Q: The target is a phosphoribosyltransferase domain-containing protein from Sphingobium, and the binder is an antibody Fv.
Target sequence: MTGFGIGLGSNVTARPETPLMLAARLMLRAIRAAGYEEGATIVPVPSGTHTRPGSDFVGGRIARVIEIRDPNFASAPLLHFARSVPRTAAGRRRTETALRVNLRASAMIPSKRRVILLDDVMTTGAHLRAAAGFLAERGIRVDDAFVVARQAVNCPENMFNVPVLDL
Starting binder, heavy chain (HC) and light chain (LC): VH: EVQLQQSGAELVKPGASVKLSCKASGYTFIEDSMHWVKQRPGQGLEWIGLIFPADDDTYYNEKFKTRATLTVDKSSSTAYMQLSSLTSEDSAVYYCARMSLLNGSFVMDVWGTGTTVTVSS VL: QIVLTQSPALMAASPGEKVTITCSVSSSVNTAFLHWYQQKSETSPKPWIYGASKLASGVPIRFSGSGSGTSYSLTISSLEAEDAATYYCQQYGNGRSTFGGGTKLEIK

Modelled complex:
Amino acid sequence: MTGFGIGLGSNVTARPETPLMLAARLMLRAIRAAGYEEGATIVPVPSGTHTRPGSDFVGGRIARVIEIRDPNFASAPLLHFARSVPRTAAGRRRTETALRVNLRASAMIPSKRRVILLDDVMTTGAHLRAAAGFLAERGIRVDDAFVVARQAVNCPENMFNVPVLDL
Amino acid sequence: EVQLQQSGAELVKPGASVKLSCKASGYTFIEDSMHWVKQRPGQGLEWIGLIFPADDDTYYNEKFKTRATLTVDKSSSTAYMQLSSLTSEDSAVYYCARMSLLNGSFVMDVWGTGTTVTVSS
Amino acid sequence: QIVLTQSPALMAASPGEKVTITCSVSSSVNTAFLHWYQQKSETSPKPWIYGASKLASGVPIRFSGSGSGTSYSLTISSLEAEDAATYYCQQYGNGRSTFGGGTKLEIK
Repeated sequence: MTGFGIGLGSNVTARPETPLMLAARLMLRAIRAAGYEEGATIVPVPSGTHTRPGSDFVGGRIARVIEIRDPNFASAPLLHFARSVPRTAAGRRRTETALRVNLRASAMIPSKRRVILLDDVMTTGAHLRAAAGFLAERGIRVDDAFVVARQAVNCPENMFNVPVLDL
Repeated sequence: EVQLQQSGAELVKPGASVKLSCKASGYTFIEDSMHWVKQRPGQGLEWIGLIFPADDDTYYNEKFKTRATLTVDKSSSTAYMQLSSLTSEDSAVYYCARMSLLNGSFVMDVWGTGTTVTVSS
Repeated sequence: QIVLTQSPALMAASPGEKVTITCSVSSSVNTAFLHWYQQKSETSPKPWIYGASKLASGVPIRFSGSGSGTSYSLTISSLEAEDAATYYCQQYGNGRSTFGGGTKLEIK
């Protein structure tokens, strides 16, 4: 028996937490443990196919759930790509710079709180560093990024770890 | 070698407009932002604004926002600054400067030689 | 509305002296985006110290930078004649940049 689990003051063992809610809960715990207990602006990194401002993507969903669970955090899904970015193109290599110049902002980047990056999957970290560079070009420093899963390039990793990356 | 070649001196009348150019070479033009800086004779540096050639995104010093327009021509790797409604206070040297990544930050690492604008009647 | 106030505006010092130039910032800024530029007469500015404390390429090790928050400094441990120039601090944040008024350093 599977389903969406919500704590309603009773034992809900027949309704396990959804992967999205679990990812958000674990990520919020990691964010707080990394020194962001007082809050932050969360800028989710767009997926390679996220080319329209305001369209749905996994990182944006996670950031929204975090914001709902803890109002000290603000979800700012303001980044998208100008052109769709192939995940792995045959005969081509993505570079951090190429990704950075392909990024666009749909709104002014908030500056009153510390800014953190959030992504659902990391392989080489190129998308995270491109987003950090895009923000740094605008004079906004990001010290930490948070991912749900680290996809192994050379070895397997536990998909339920939420690593904290020093940028 | 990265170079920024600026256009020649301008002599203009009050109330007119001027359009200054800055031709970039030795790097990939769309990868870095271009900044413009004013310096009056014997005075300090005053930031005017910047443009990101990749998407034409611009940021302006509030003081210049209504009179300055930054543009680029990607095909010629050239940045432009147009300044309108000129007064004697606009007589200055105008620099373009590339801001590029240096060890985790962005710095104006290459500057043009400057264009002198003289506003006189 | 960030204002950078440099002190002193003008100074003269002898070769071999230690020189310190200060930059006071009206509100706290990230050190990664606080920079210093050197400008000699009739030339374009050059990057000199970036990220508050890192030397740009070719800058002599007698130069150093320090500071955080609202207070930053550039120090020359032993002044040389070639160091005569105007030094500007700069901050960069939220796509906006501000320069200090400059410190003109002359050699006695």
All structures and all changes in binding discussed here are computed predictions, not measurements. Residues are numbered sequentially along each chain. What is A32I plus G95L, both in LC, likely to do to binding?

A: Likely enhance it, so the double mutant becomes the parent sequence. Ile32 in CDR-L1 still rests against the target's Arg141, as Ala32 did. In CDR-L3, Leu95 keeps the backbone-to-backbone hydrogen bond that Gly95 made with target Arg138 and adds side-chain contact with that residue. A plausible reason is the extra nonpolar surface, but the two mutations are not separated. The gain also comes despite the modelled loss of a salt bridge between HC Asp57 and Arg138.

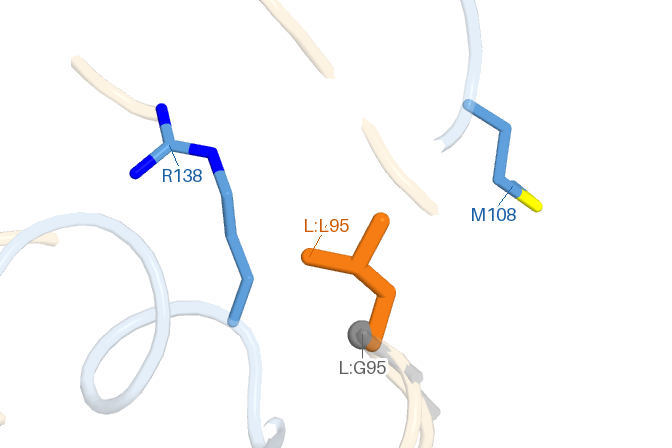
LC G95L beside target residues Met108 and Arg138, with the old side chain in gray, the new one in orange and the target in blue. Only one of the repeated predictions is pictured each time, with dashes for its possible hydrogen bonds; the text goes by what most predictions agree on, which may be fewer bonds.

Q: Is I30Y plus S33Y in HC, with T31E plus N94I in LC, a favourable change for binding the target?

A: No, it is predicted to be strongly unfavourable, and the parent sequence stands. The mutant has no dependable modelled placement on the target. In the parent sequence, HC Ile30 touches target Val101, while HC Ser33 and LC Thr31 contribute little. LC Asn94 does more: it hydrogen-bonds to target Ser111 and pairs backbone to backbone with Arg138. Isoleucine's hydrocarbon side chain cannot replace the bond to Ser111, which may contribute, though four mutations came together and none can be blamed alone.

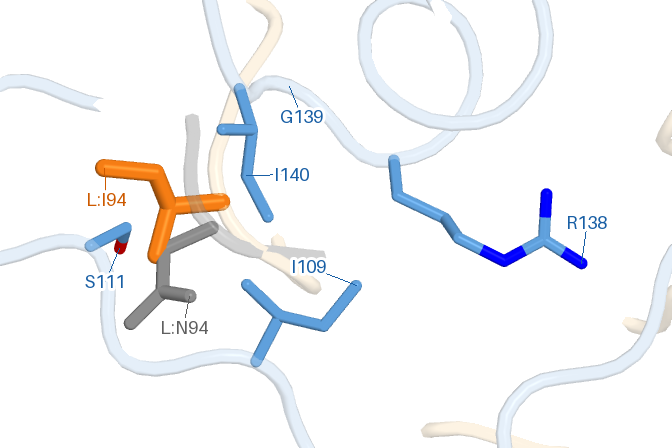
LC N94I laid onto the earlier design's pose, near target residues Ile109, Ser111, Arg138, Gly139 and Ile140.

Q: Hypothetically, would E31I, A54L and Y59F in HC, together with N94V in LC, make this binder worse at binding the target or better?

A: Much worse, by prediction, so the parent sequence is kept. Again the model finds no reliable pose. HC Glu31 sits in CDR-H1 against target Thr97 and Val101, and its backbone hydrogen-bonds to Arg100. HC Ala54 and Tyr59, both in CDR-H2, make only light contact in the parent sequence. Isoleucine removes a negative charge near Arg100, and valine at LC 94 cannot hydrogen-bond to Ser111 through its side chain. Either loss could matter, but the group doesn't show which does.

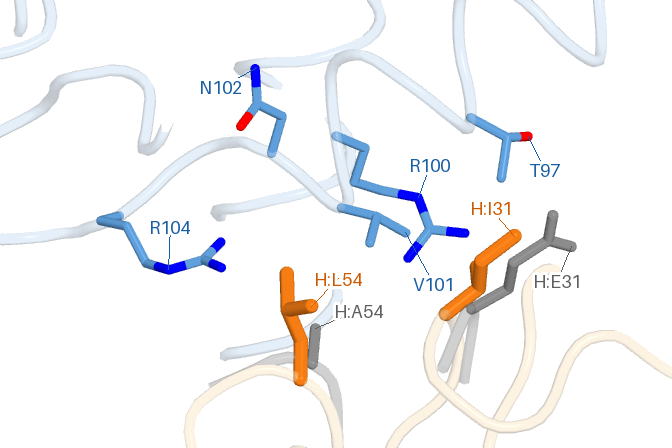
HC E31I and A54L laid onto the earlier design's pose, near target residues Thr97, Arg100, Val101, Asn102 and Arg104.

Q: Does the mutant I30L plus E31D in HC, with I32L plus F33I in LC, reduce binding to the target?

A: Yes, the predicted reduction is large, and the parent sequence is unchanged. These swaps look conservative, yet no trustworthy pose emerges. LC Phe33 has the broadest contacts of the four, lying against target Ala136, Gly139, Ile140 and Arg141. Replacing its aromatic ring with isoleucine may uncover part of that patch. Shortening HC Glu31 to aspartate could also disturb the edge near Thr97 and Val101. The mutations are not tested separately, so this remains a guess.

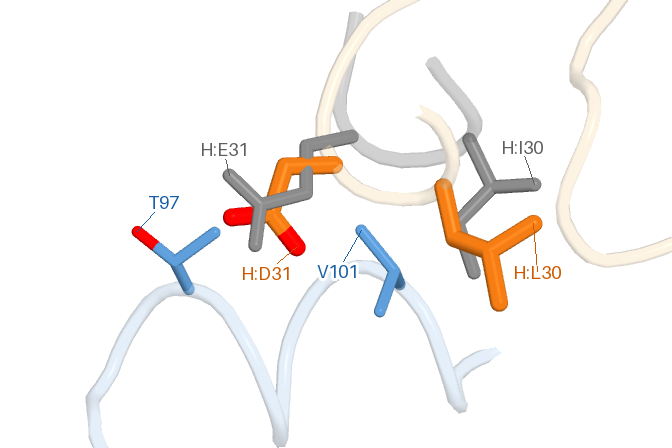
HC E31D and I30L near target residues Thr97 and Val101.

Q: Describe the change in predicted affinity resulting from N94D in LC.

A: Predicted affinity falls sharply, and the parent sequence stays in place. This is a single mutation, so the loss belongs to it in this background. Asn94 hydrogen-bonds to target Ser111 and pairs through its backbone with Arg138; with aspartate, the model no longer settles on a pose. Asparagine and aspartate are nearly the same size, so the likely cause is the swap of a neutral amide for a negative charge, which this version of the CDR-L3 loop seems not to accommodate.

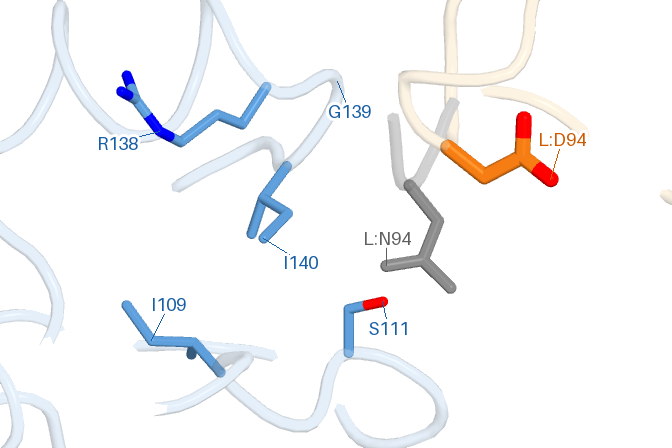
LC N94D laid onto the earlier design's pose, near target residues Ile109, Ser111, Arg138, Gly139 and Ile140.

Q: What is the net effect on binding when the parent sequence is altered to give the HC F106R variant?

A: A large net loss in predicted binding, so the parent sequence remains. Phe106 in CDR-H3 lies against target Arg100, Gly133, Ala136 and Glu137. Arginine leaves the model without a convincing pose. Although Glu137 could attract a positive charge, Arg100 would repel it, and the aromatic surface facing Gly133 and Ala136 is gone. That is a reasonable inference for the loss.

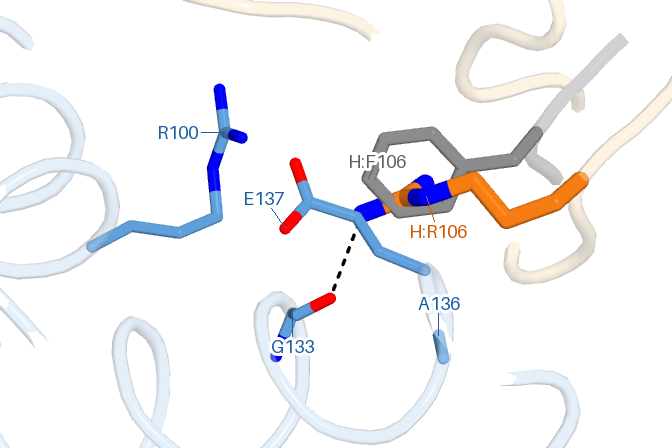
HC F106R near target residues Arg100, Gly133, Ala136 and Glu137.

Q: What is I30T in HC likely to do to binding?

A: Likely nothing, and the parent sequence is retained. Ile30 rests against target Val101; the smaller, more polar Thr30 only grazes it. Since that contact can shrink without a predicted cost, it probably contributes little to binding.

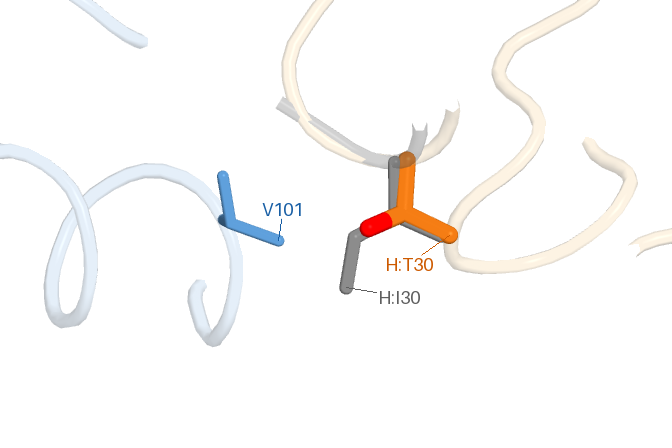
HC I30T near target residue Val101.

Q: Is D55Q plus F106Y in HC, with Y92H plus N94D in LC, a favourable change?

A: Yes, it is predicted to be favourable, and this mutant becomes the parent sequence. HC Asp55 gives up a salt bridge with target Arg104, but Gln55 hydrogen-bonds to the backbone of Val101 and Leu103 and touches Arg104 and Phe134. HC Tyr106 keeps an aromatic ring against Gly133, Ala136 and Glu137 and adds a hydrogen bond to Arg100. In LC, His92 makes much less contact than Tyr92 did, and Asp94 has no steady contact. The new polar bonds in HC may explain the gain, but credit cannot be divided. N94D, so harmful alone, is evidently tolerated in this company.

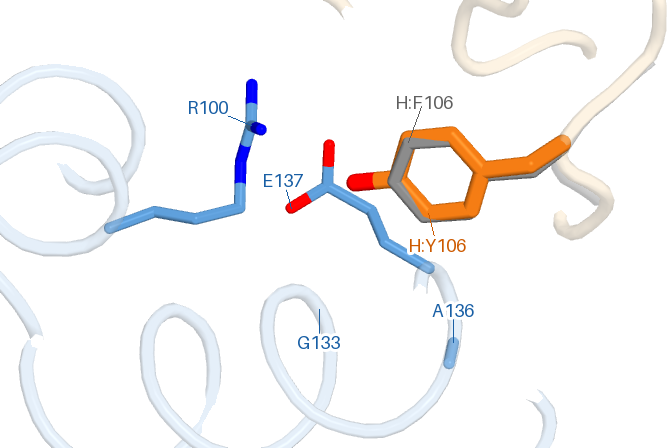
HC F106Y near target residues Arg100, Gly133, Ala136 and Glu137.

Q: Hypothetically, would D32R in HC, with L95N plus R96T in LC, make this binder worse or better?

A: Better, by prediction, and the triple mutant is the new parent sequence. Little of this shows at the mutated residues. HC Arg32 and LC Thr96 have no steady target contact, while LC Asn95 trades Leu95's side-chain contact with target Arg138 for a backbone-to-backbone hydrogen bond. Elsewhere, HC Asp57 forms a salt bridge with Arg138, HC Tyr59 hydrogen-bonds to the same residue, and HC Gln55 bonds to the backbone of Arg100. Those additions fit the gain, but which mutation brings them about is unclear.

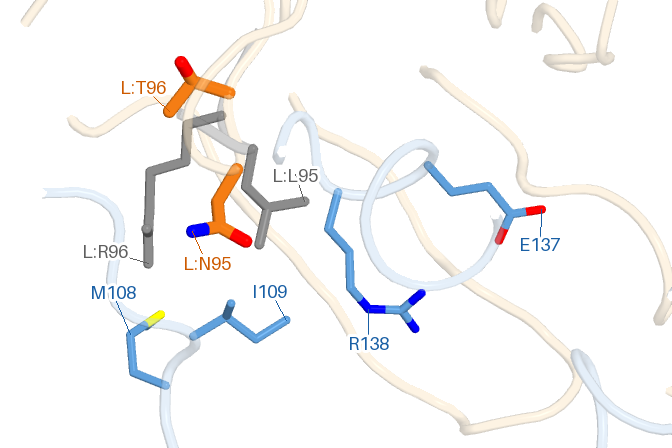
LC L95N and R96T near target residues Met108, Ile109, Glu137 and Arg138.

Q: Does Y106H in HC plus G93W in LC reduce binding to the target?

A: Yes, the predicted drop is large, and the parent sequence holds its place. HC His106 still meets target Ala136 and Glu137 but loses Gly133, perhaps because its ring is smaller than tyrosine's. LC Trp93, despite its bulk, gains only slight contact with Ser111, Arg138 and Gly139. HC Tyr59 also loses its contacts with Arg138. The two mutations are not separated, so either could be responsible.

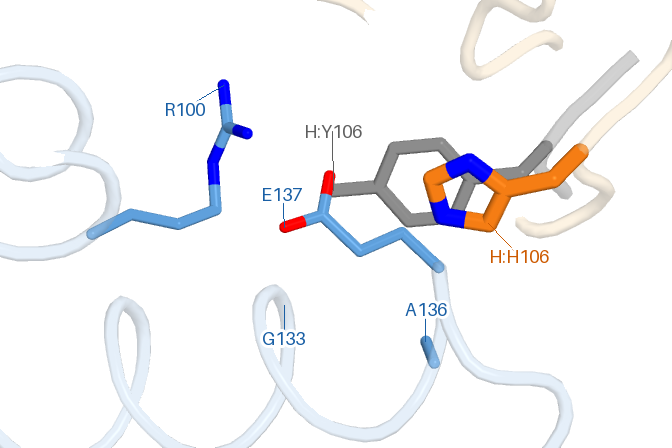
HC Y106H near target residues Arg100, Gly133, Ala136 and Glu137.

Q: Describe the change in predicted affinity resulting from N95Y in LC.

A: Predicted affinity rises, and this mutant becomes the parent sequence. Tyr95 keeps the backbone pairing with target Arg138, lies against Met108, Arg138 and Ile140, and hydrogen-bonds through its side chain to the backbone of Ile109. HC Tyr59 loses its contacts with Arg138, yet the balance is positive. Because the mutation is alone, the gain is its own; a large aromatic side chain with a polar tip probably suits this mixed surface better than a small amide.

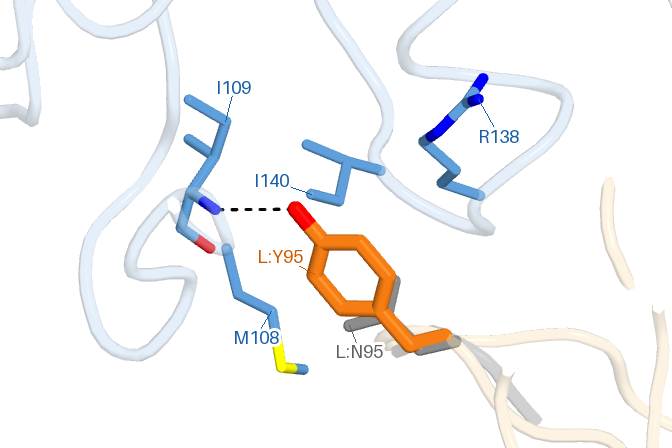
LC N95Y near target residues Met108, Ile109, Arg138 and Ile140.

Q: What is the net effect on binding when Y59M plus Y106R in HC and F33Y plus Y95L in LC are introduced together?

A: A large net loss in predicted binding, with no dependable pose, so the parent sequence stays. HC Tyr59 touches target Met108, HC Tyr106 covers Ala136 and Glu137, and LC Phe33 and Tyr95 span much of the surface from Met108 to Arg141. Leucine at LC 95 cannot make Tyr95's side-chain hydrogen bond, and arginine at HC 106 removes an aromatic ring. Both are plausible contributors, but the effects are not isolated.

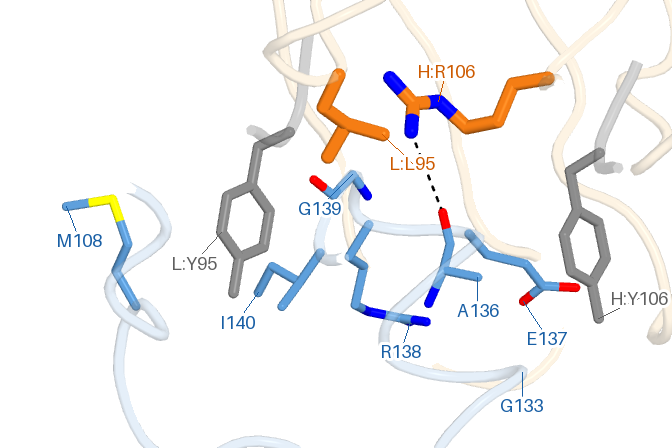
LC Y95L and HC Y106R near target residues Met108, Gly133, Ala136, Glu137, Arg138, Gly139 and Ile140.

Q: What is F52Y in HC likely to do to binding?

A: Likely diminish it, so the parent sequence is kept. Tyr52 still lies against target Glu137 and Arg138 and even gains a hydrogen bond to the backbone of Glu137. However, the salt bridge between HC Asp57 and Arg138 disappears, which may outweigh the new bond.

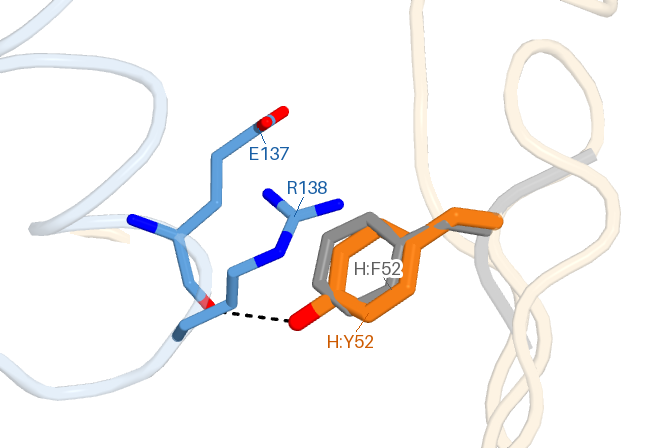
HC F52Y near target residues Glu137 and Arg138.

Q: Is I32D in LC a favourable change for binding the target?

A: Neutral by prediction, neither favourable nor harmful, and the parent sequence stands. Asp32 has less contact with target Arg141 than Ile32, and no salt bridge appears despite the opposite charges. LC His92 gains contact with Arg138 and Gly139, which may offset the loss.

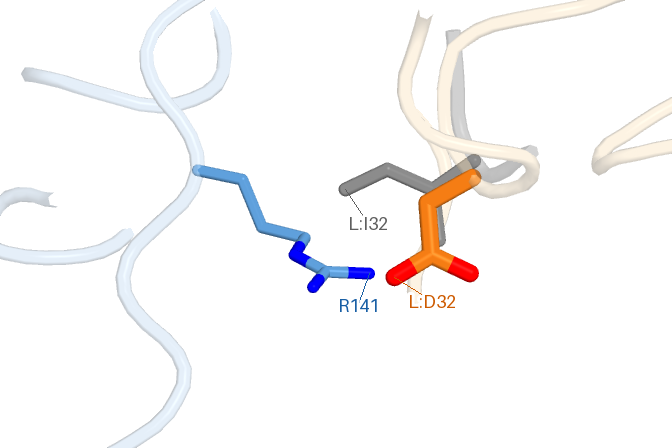
LC I32D near target residue Arg141.

Q: Which sequence is predicted to bind best overall?

A: The parent sequence set by N95Y in LC, predicted to be far better than the start. It carries D32R, D55Q and F106Y in HC, and A32I, Y92H, N94D, G95Y and R96T in LC.
Best design, HC and LC: VH: EVQLQQSGAELVKPGASVKLSCKASGYTFIERSMHWVKQRPGQGLEWIGLIFPAQDDTYYNEKFKTRATLTVDKSSSTAYMQLSSLTSEDSAVYYCARMSLLNGSYVMDVWGTGTTVTVSS VL: QIVLTQSPALMAASPGEKVTITCSVSSSVNTIFLHWYQQKSETSPKPWIYGASKLASGVPIRFSGSGSGTSYSLTISSLEAEDAATYYCQQHGDYTSTFGGGTKLEIK

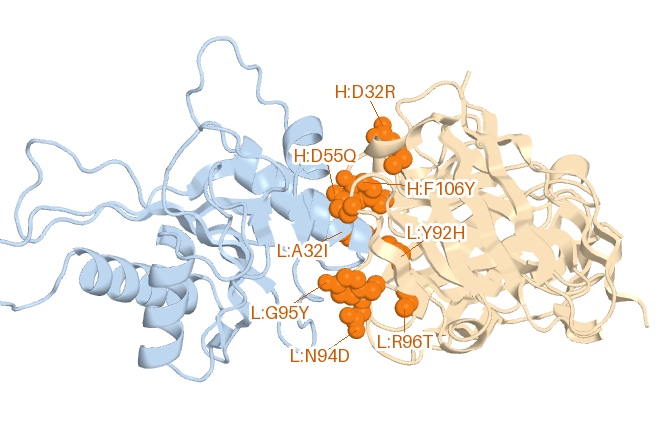
The whole final complex, with the target in pale blue, the binder in pale orange and the side chains that differ from the start as orange spheres.

Q: What does this target want from a binder?

A: The predictions favor aromatic side chains at three places. At LC 95, tyrosine reaches target Met108, Ile109, Arg138 and Ile140, and it clearly beats asparagine. At HC 52, phenylalanine against Glu137 and Arg138 is preferred to tyrosine. At HC 106, phenylalanine and tyrosine both serve beside Ala136 and Glu137; arginine alone is very damaging, and histidine appears only in a failed pair. LC Phe33 also looks worth keeping, though its replacements were tested only in groups.

Polar groups matter around the edges. HC Gln55 reaches the backbone of Arg100, Val101 and Leu103, and HC Asp57 pairs with Arg138. HC Glu31, near Thr97 and Arg100, is best left alone, with the caution that it changed only in failed groups. LC 94 depends on context: aspartate fails by itself but is accepted alongside other changes, while isoleucine and valine appear only in failed groups. HC 30 and LC 32 are more forgiving, since threonine and aspartate there, respectively, cost nothing in the predictions.